Q: What is the target, and where does the binder sit?

A: It is Immunity protein 22 from Flavobacteriaceae. The site is mostly loops, rich in acidic residues and tyrosines. All structures and binding effects here are model predictions, and experiments might disagree.

Q: The target sequence is: MTTKKIICVWIGTYNSEKEFYQEYLKFDYENEDEPTSQFGKDVELEYYDEDYIESWWFKKLEINNIIQNQDVLPDSQYFFEELISELKKRDLNALNFITFLFGEIGTYETNEMLFEYSGMRSTEKPVEFIFKKEYELL

The starting design, a 73-residue helical minibinder, is: MSEEEREERFKRRKLKLEKKFAKSQRKLFDAADALVDKRYPGLPPKEKKALVERAKAPIRKAFHEIIMRRAAE

Modelled complex:
């Protein structure tokens, strides 16, 4: 059985660390039609598995802070160098969060819509899609 | 029905079921987290995370099997 995996990455701005974790990323489970978080709405995902998201808020988004946390990310050896290279192309001064969302097709089919995801159609959101990589575990 | 139409129908049904079951799955996941906290108070964060993931695995498998079966109907 072969497992295909994927990582998607966004960066953005959210003024309050507390509200970022407690409100922006919070699902509305009472809304069965659209339980997704406001983050999910901004990135145009009707649903994602909250256990497959990793989200970091900093006062200022800096590449060194991301590198220092590499060991927290599952499978980082398959994508991290490319991600850092992509981040270096950008001006991060006004940004303060980075979000990673994982998906897989194999034993489970979790967040499989990410394989066809190409970013948001709207450009007026406080979040930018910056990176996508499919990989396979050896 | 074409293979492409069958695949799109499956994806739509799977998504609808995932949304339908999201609350129940979260409730069971929270219960697993609380059980680990109650049984092993003071565990270092890394060890707690590993035990919680072990407790979640059968829950995730059960929901996956139900959702996949019903999406294919």

What does R12F+L15F+K19E+A57I do to it? Binder L15 and K19 meet target E46, A57 grazes target Y108, and R12 has no steady partner.

A: Computed binding goes down sharply, with no reliable pose. Reversing K19's charge probably turns its salt bridge with E46 into repulsion, though the other edits may contribute.

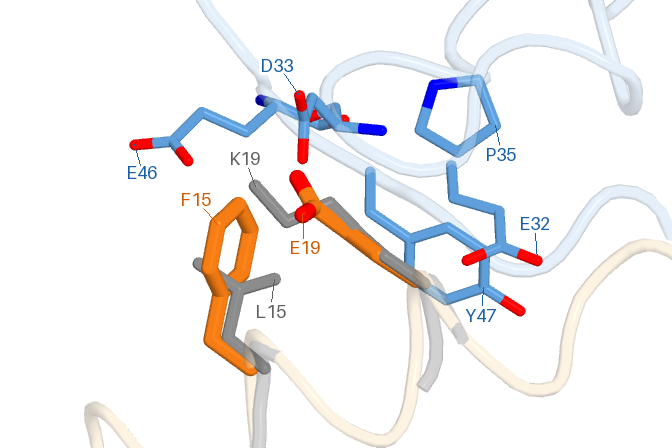
K19E and L15F overlaid on the starting pose near target E46 and Y47, with old side chains gray, new ones orange and target residues blue. Dashes in these pictures mark polar contacts in a single prediction; only those that persist from model to model count as bonds in the text.

Q: And K14M+L15Y+A22L+R60K? K14 pairs with target E112, L15 touches E46, A22 touches Y29, and R60 bridges D49 and D51.

A: Computed binding goes far down, and the binder cannot be placed confidently. Methionine cannot form a salt bridge, and lysine may span two carboxylates less well than arginine.

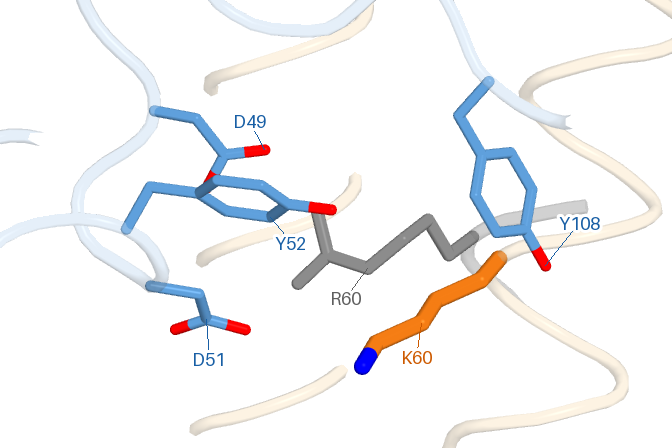
R60K overlaid on the starting pose near target D49 and D51.

Q: What about R26V? This first-helix arginine rests on target Y29 and pairs with E50 and D51.

A: Computed binding goes down. Valine keeps the Y29 contact but loses both salt bridges, suggesting that packing alone is insufficient here.

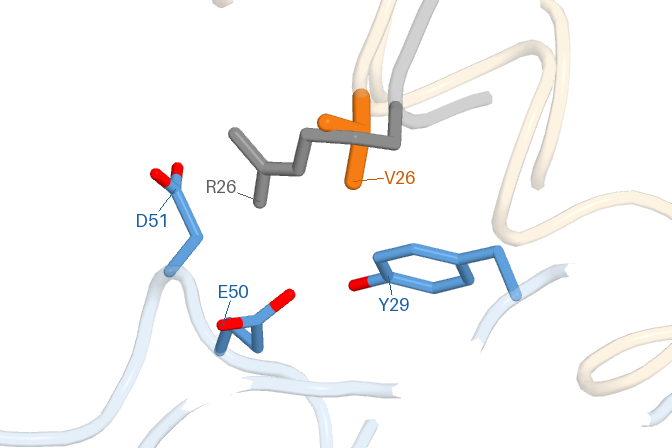
R26V beside target Y29, E50 and D51.

Q: On the second helix, R60 lies against target Y108 while bridging D49 and D51. What does R60E do?

A: It sends computed binding steeply down, leaving no trustworthy pose. The two aspartates would probably repel a glutamate.

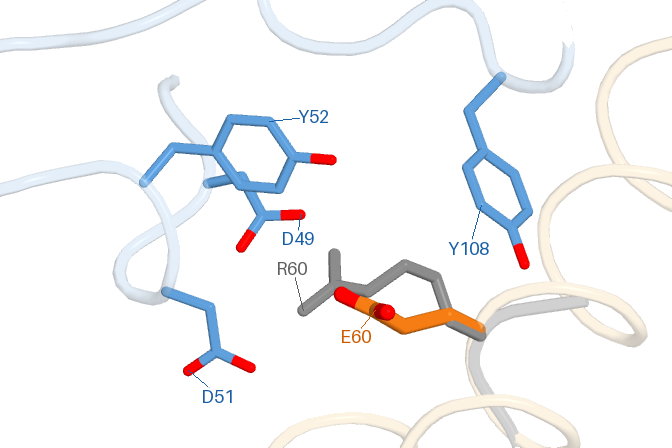
R60E overlaid on the starting pose near target D49, D51 and Y108.

Q: And R60N, a neutral side chain facing those same aspartates?

A: Computed binding again goes far down, without a dependable pose. Repulsion cannot explain both variants, so arginine's charge and reach probably matter in themselves.

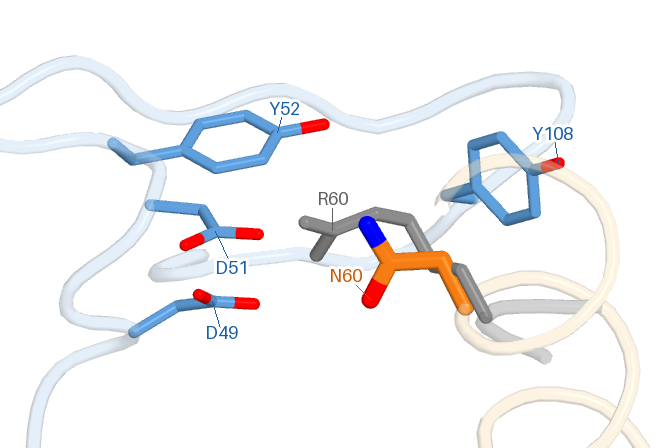
R60N overlaid on the starting pose near target D49 and D51.

Q: What about A22L, where alanine touches target Y29?

A: Computed binding goes up, and this variant becomes the parent for further edits. Leucine reaches target F27, Y29, P35 and Y47, plausibly filling a hydrophobic patch among the charges.

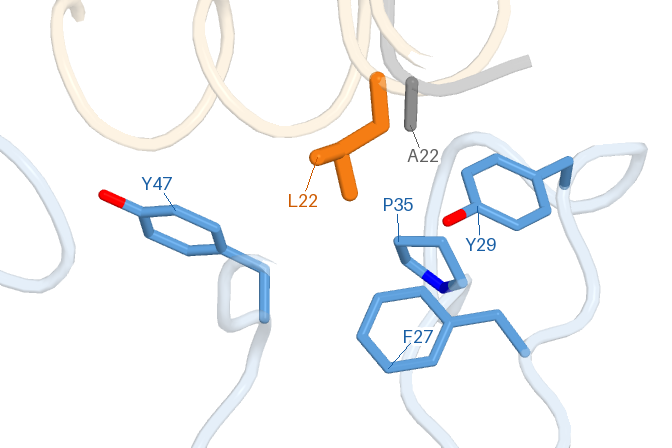
A22L among target F27, Y29, P35 and Y47.

Q: And E18M+L22A+F29L? E18 hydrogen-bonds to target Y47 but sits near E112, L22 occupies that patch, and F29 skims D49 and D51.

A: Computed binding goes up, making this the parent, with alanine back at 22. M18 lies against Y47, A22 loses F27, and L29 stays marginal. Removing a negative charge near E112 may be the benefit, but that edit is not isolated.

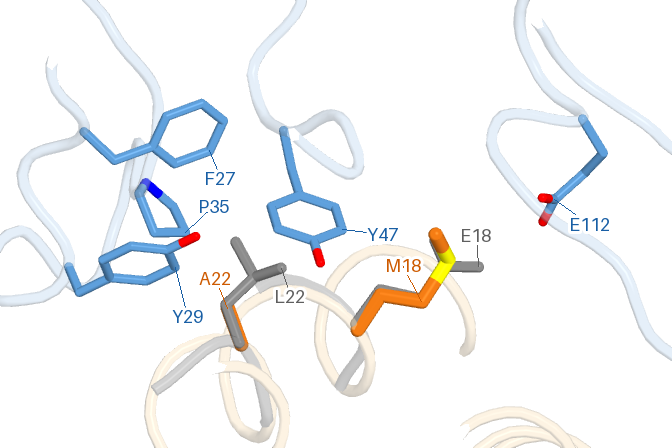
L22A and E18M with target F27, Y29, P35, Y47 and E112.

Q: What about R26K+R60V+H64S? R26 now pairs with target D49, E50 and D51, R60 shares both aspartates, and H64 touches Y108 and E109.

A: Computed binding goes down heavily, and no pose is convincing. Losing R60 could suffice, so this says little about the other two edits.

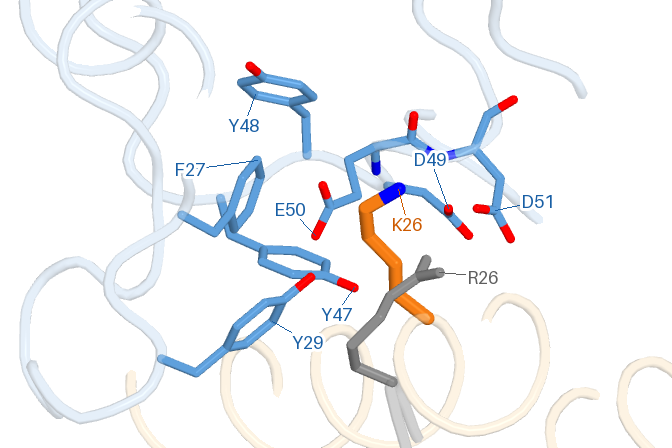
R26K overlaid on the parent's pose near target Y29, D49, E50 and D51.

Q: And K11A+K56R+K61R? K11 pairs with target E116, K56 pairs with D51, and K61 brushes Y108.

A: Computed binding goes a long way down. R56 keeps its salt bridge and R61 settles against Y108, but A11 loses E116. That lost pair is a plausible cause, though unproven.

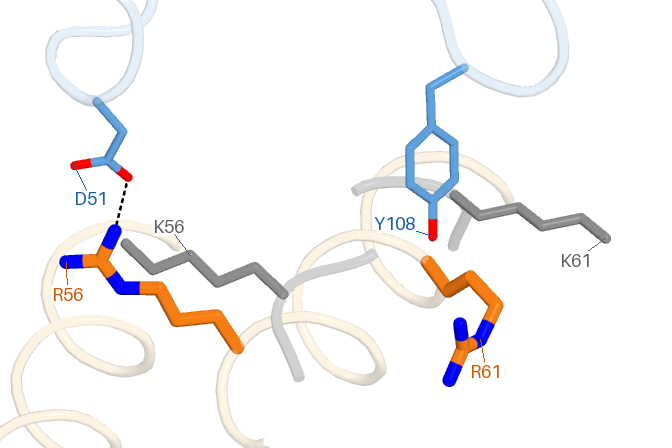
K56R and K61R beside target D51 and Y108.

Q: What does A32V do, at a position with no steady target contact?

A: Computed binding stays about level, and the parent is kept. Valine finds no lasting partner either.

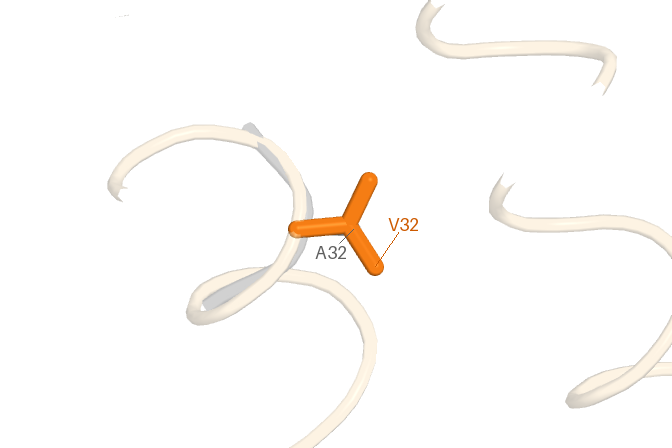
A32V, with no target residue close enough to draw.

Q: And K11M+K14R+K19R+R26Y? All four form salt bridges: K11 with target E116, K14 with E109 and E112, K19 with E46, and R26 with D49, E50 and D51.

A: Computed binding goes sharply down, with the placement uncertain. Removing two positive charges probably hurts on so acidic a surface.

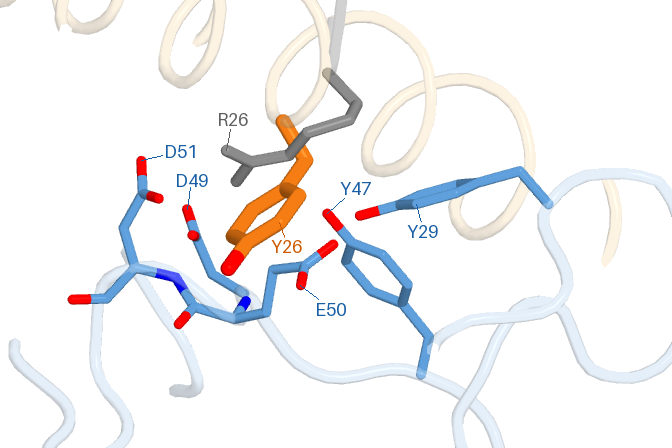
R26Y overlaid on the parent's pose near target Y29, D49, E50 and D51.

Q: What about A22M+A57Y+R60M? A22 touches target Y29, P35 and Y47, A57 grazes Y108, and R60 holds the aspartate pair.

A: Computed binding goes far down. M22 retains only Y29, and Y57 hardly reaches T107 or Y108. M60 still meets Y108 but loses both salt bridges, suggesting that length cannot replace charge.

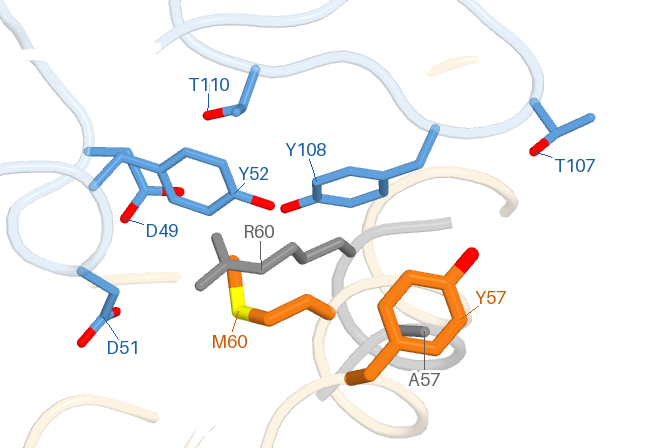
R60M and A57Y near target D49, D51, T107 and Y108.

Q: And A22D+L29N+K49T+R60V? A22 and R60 have those same partners, while L29 skims the aspartates and binder K49 skims target P74.

A: Computed binding goes down steeply, with no credible pose. Besides the loss of R60, placing a carboxylate in the hydrophobic patch is probably costly.

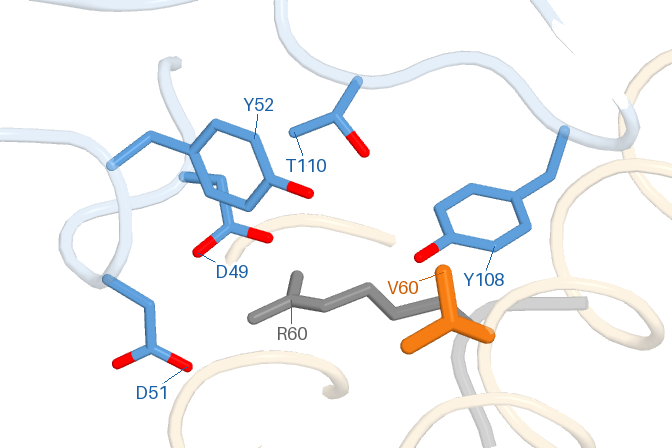
R60V overlaid on the parent's pose near target D49, D51 and Y108.

Q: What does K14Y+K23N+K56Y do? K14 pairs with target E109 and E112, K23 with E30, and K56 with D51.

A: It takes computed binding far down, and the pose is unresolved. Both central arginines remain, so the surrounding lysines appear to matter too, at least collectively.

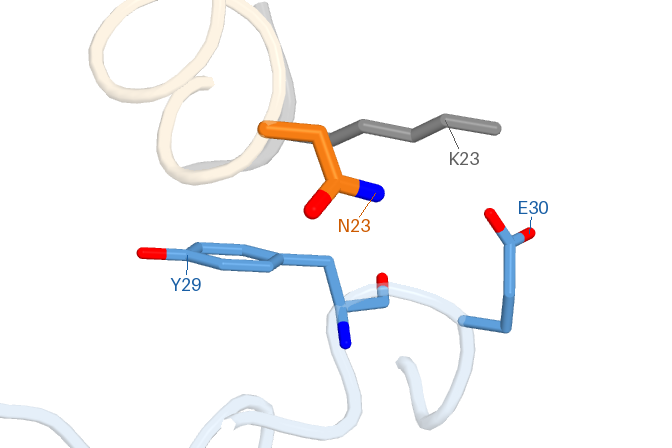
K23N overlaid on the parent's pose near target Y29 and E30.

Q: And K19R+A57E+R60Y? K19 holds target E46 and the backbone of target D33, A57 brushes Y108, and R60 bridges D49 and D51.

A: Computed binding goes down, though less than in the other variants lacking R60. R19 keeps both links, E57 hydrogen-bonds to Y108, and Y60 hydrogen-bonds to both aspartates. These bonds may partly offset the lost salt bridges.

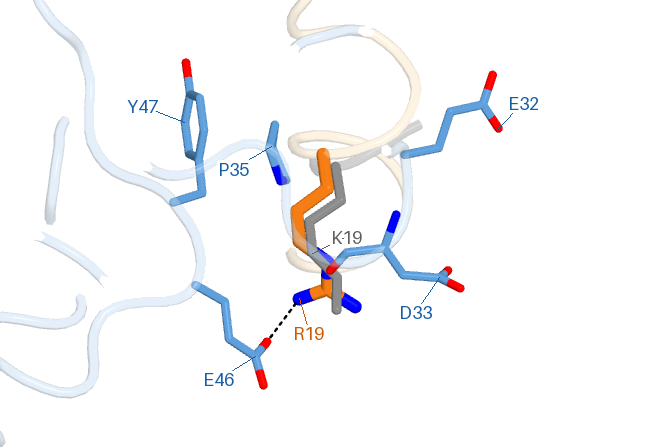
K19R among target D33, P35, E46 and Y47.

Q: What about E4A+M18Q+A32V+K61E? E4 and A32 lack steady partners, M18 rests on target Y47, and K61 grazes Y108.

A: Computed binding goes up, giving a new parent. Q18 keeps Y47 and hydrogen-bonds to target E112, while E61 hydrogen-bonds to T107 and lies against Y108. A4 and V32 make no steady contact, and A32V alone changed little, so the new polar contacts are the likeliest explanation.

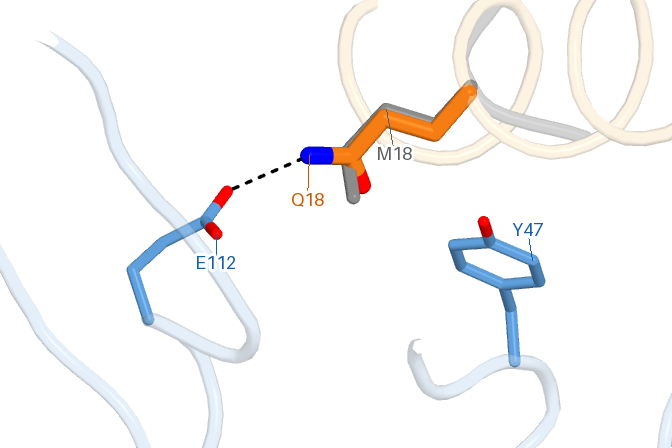
M18Q beside target Y47 and E112.

Q: And R26Y+K56N+E61W? R26 pairs with target D49 and D51, K56 pairs with D51, and E61 engages T107 and Y108.

A: Computed binding goes down greatly. Y26 keeps only Y29, N56 scarcely reaches D51, and W61 touches T107 without the hydrogen bond. Aromatic bulk seems a poor substitute for those polar links.

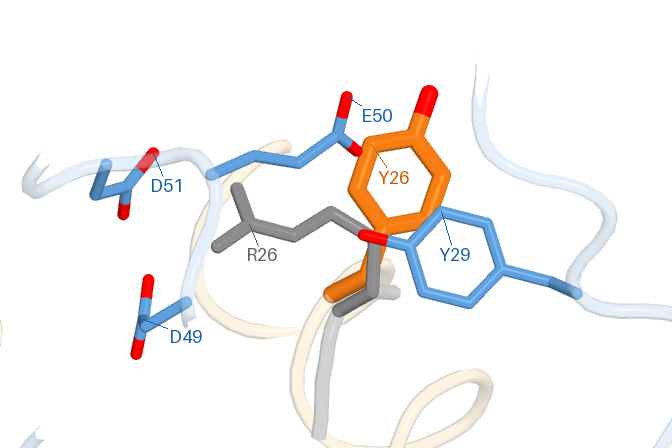
R26Y beside target Y29, D49, E50 and D51.

Q: What about K14N+Q18M+D33N? K14 bridges target E109 and E112, Q18 bonds to E112, and binder D33 sits near the like-charged target D51.

A: Computed binding goes far down. N14 only brushes E112, M18 keeps just Y47, and N33 has no steady partner. Losing the links around E112 probably outweighs any relief from repulsion.

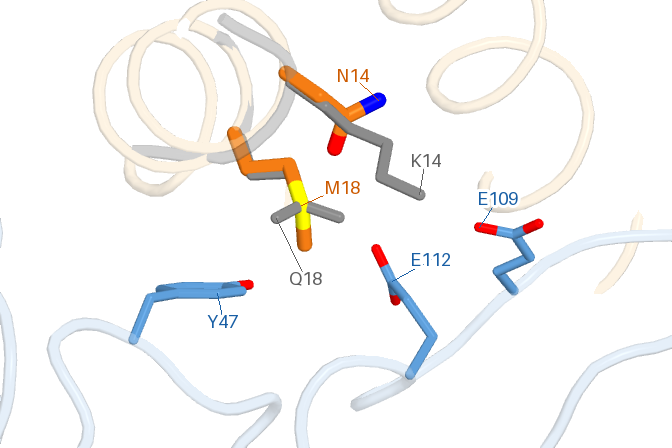
K14N and Q18M with target Y47, E109 and E112.

Q: Which design comes out best overall?

A: The one carrying E4A+E18Q+F29L+A32V+K61E relative to the start. Its computed binding is far higher, and its interface is confidently predicted.

Its sequence is: MSEAEREERFKRRKLKLQKKFAKSQRKLLDAVDALVDKRYPGLPPKEKKALVERAKAPIREAFHEIIMRRAAE

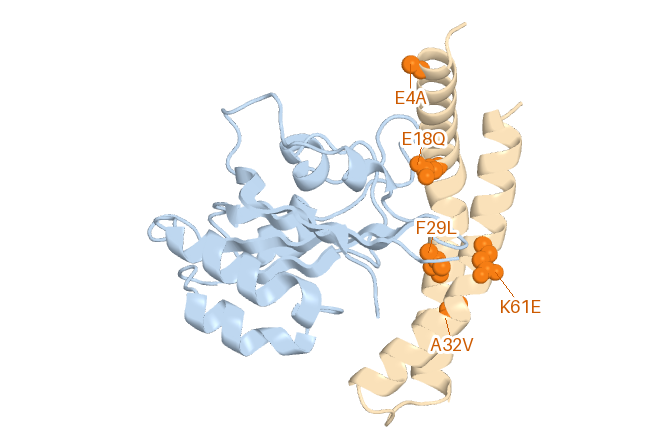
The final complex, with the target pale blue, the binder pale orange and side chains that differ from the start as orange spheres.

Q: What does this target want from a binder?

A: The predictions favor long, positive side chains facing its acidic residues. The clearest cases are binder R60 and R26, which pair with target D49 and D51 while resting against tyrosines. Binder lysines 11, 14, 19, 23 and 56 add further salt bridges, though their support comes from combined edits.

Among these charges, the predictions favor a neutral residue at binder position 18, with glutamine able to reach both target Y47 and E112, and alanine or leucine at 22. Binder E61 and H64 cover the target loop from T107 to E109, so an acid can fit where it finds a hydrogen bond. The changes to avoid are putting acids opposite the target's carboxylates and trading salt bridges for short, hydrophobic or aromatic side chains.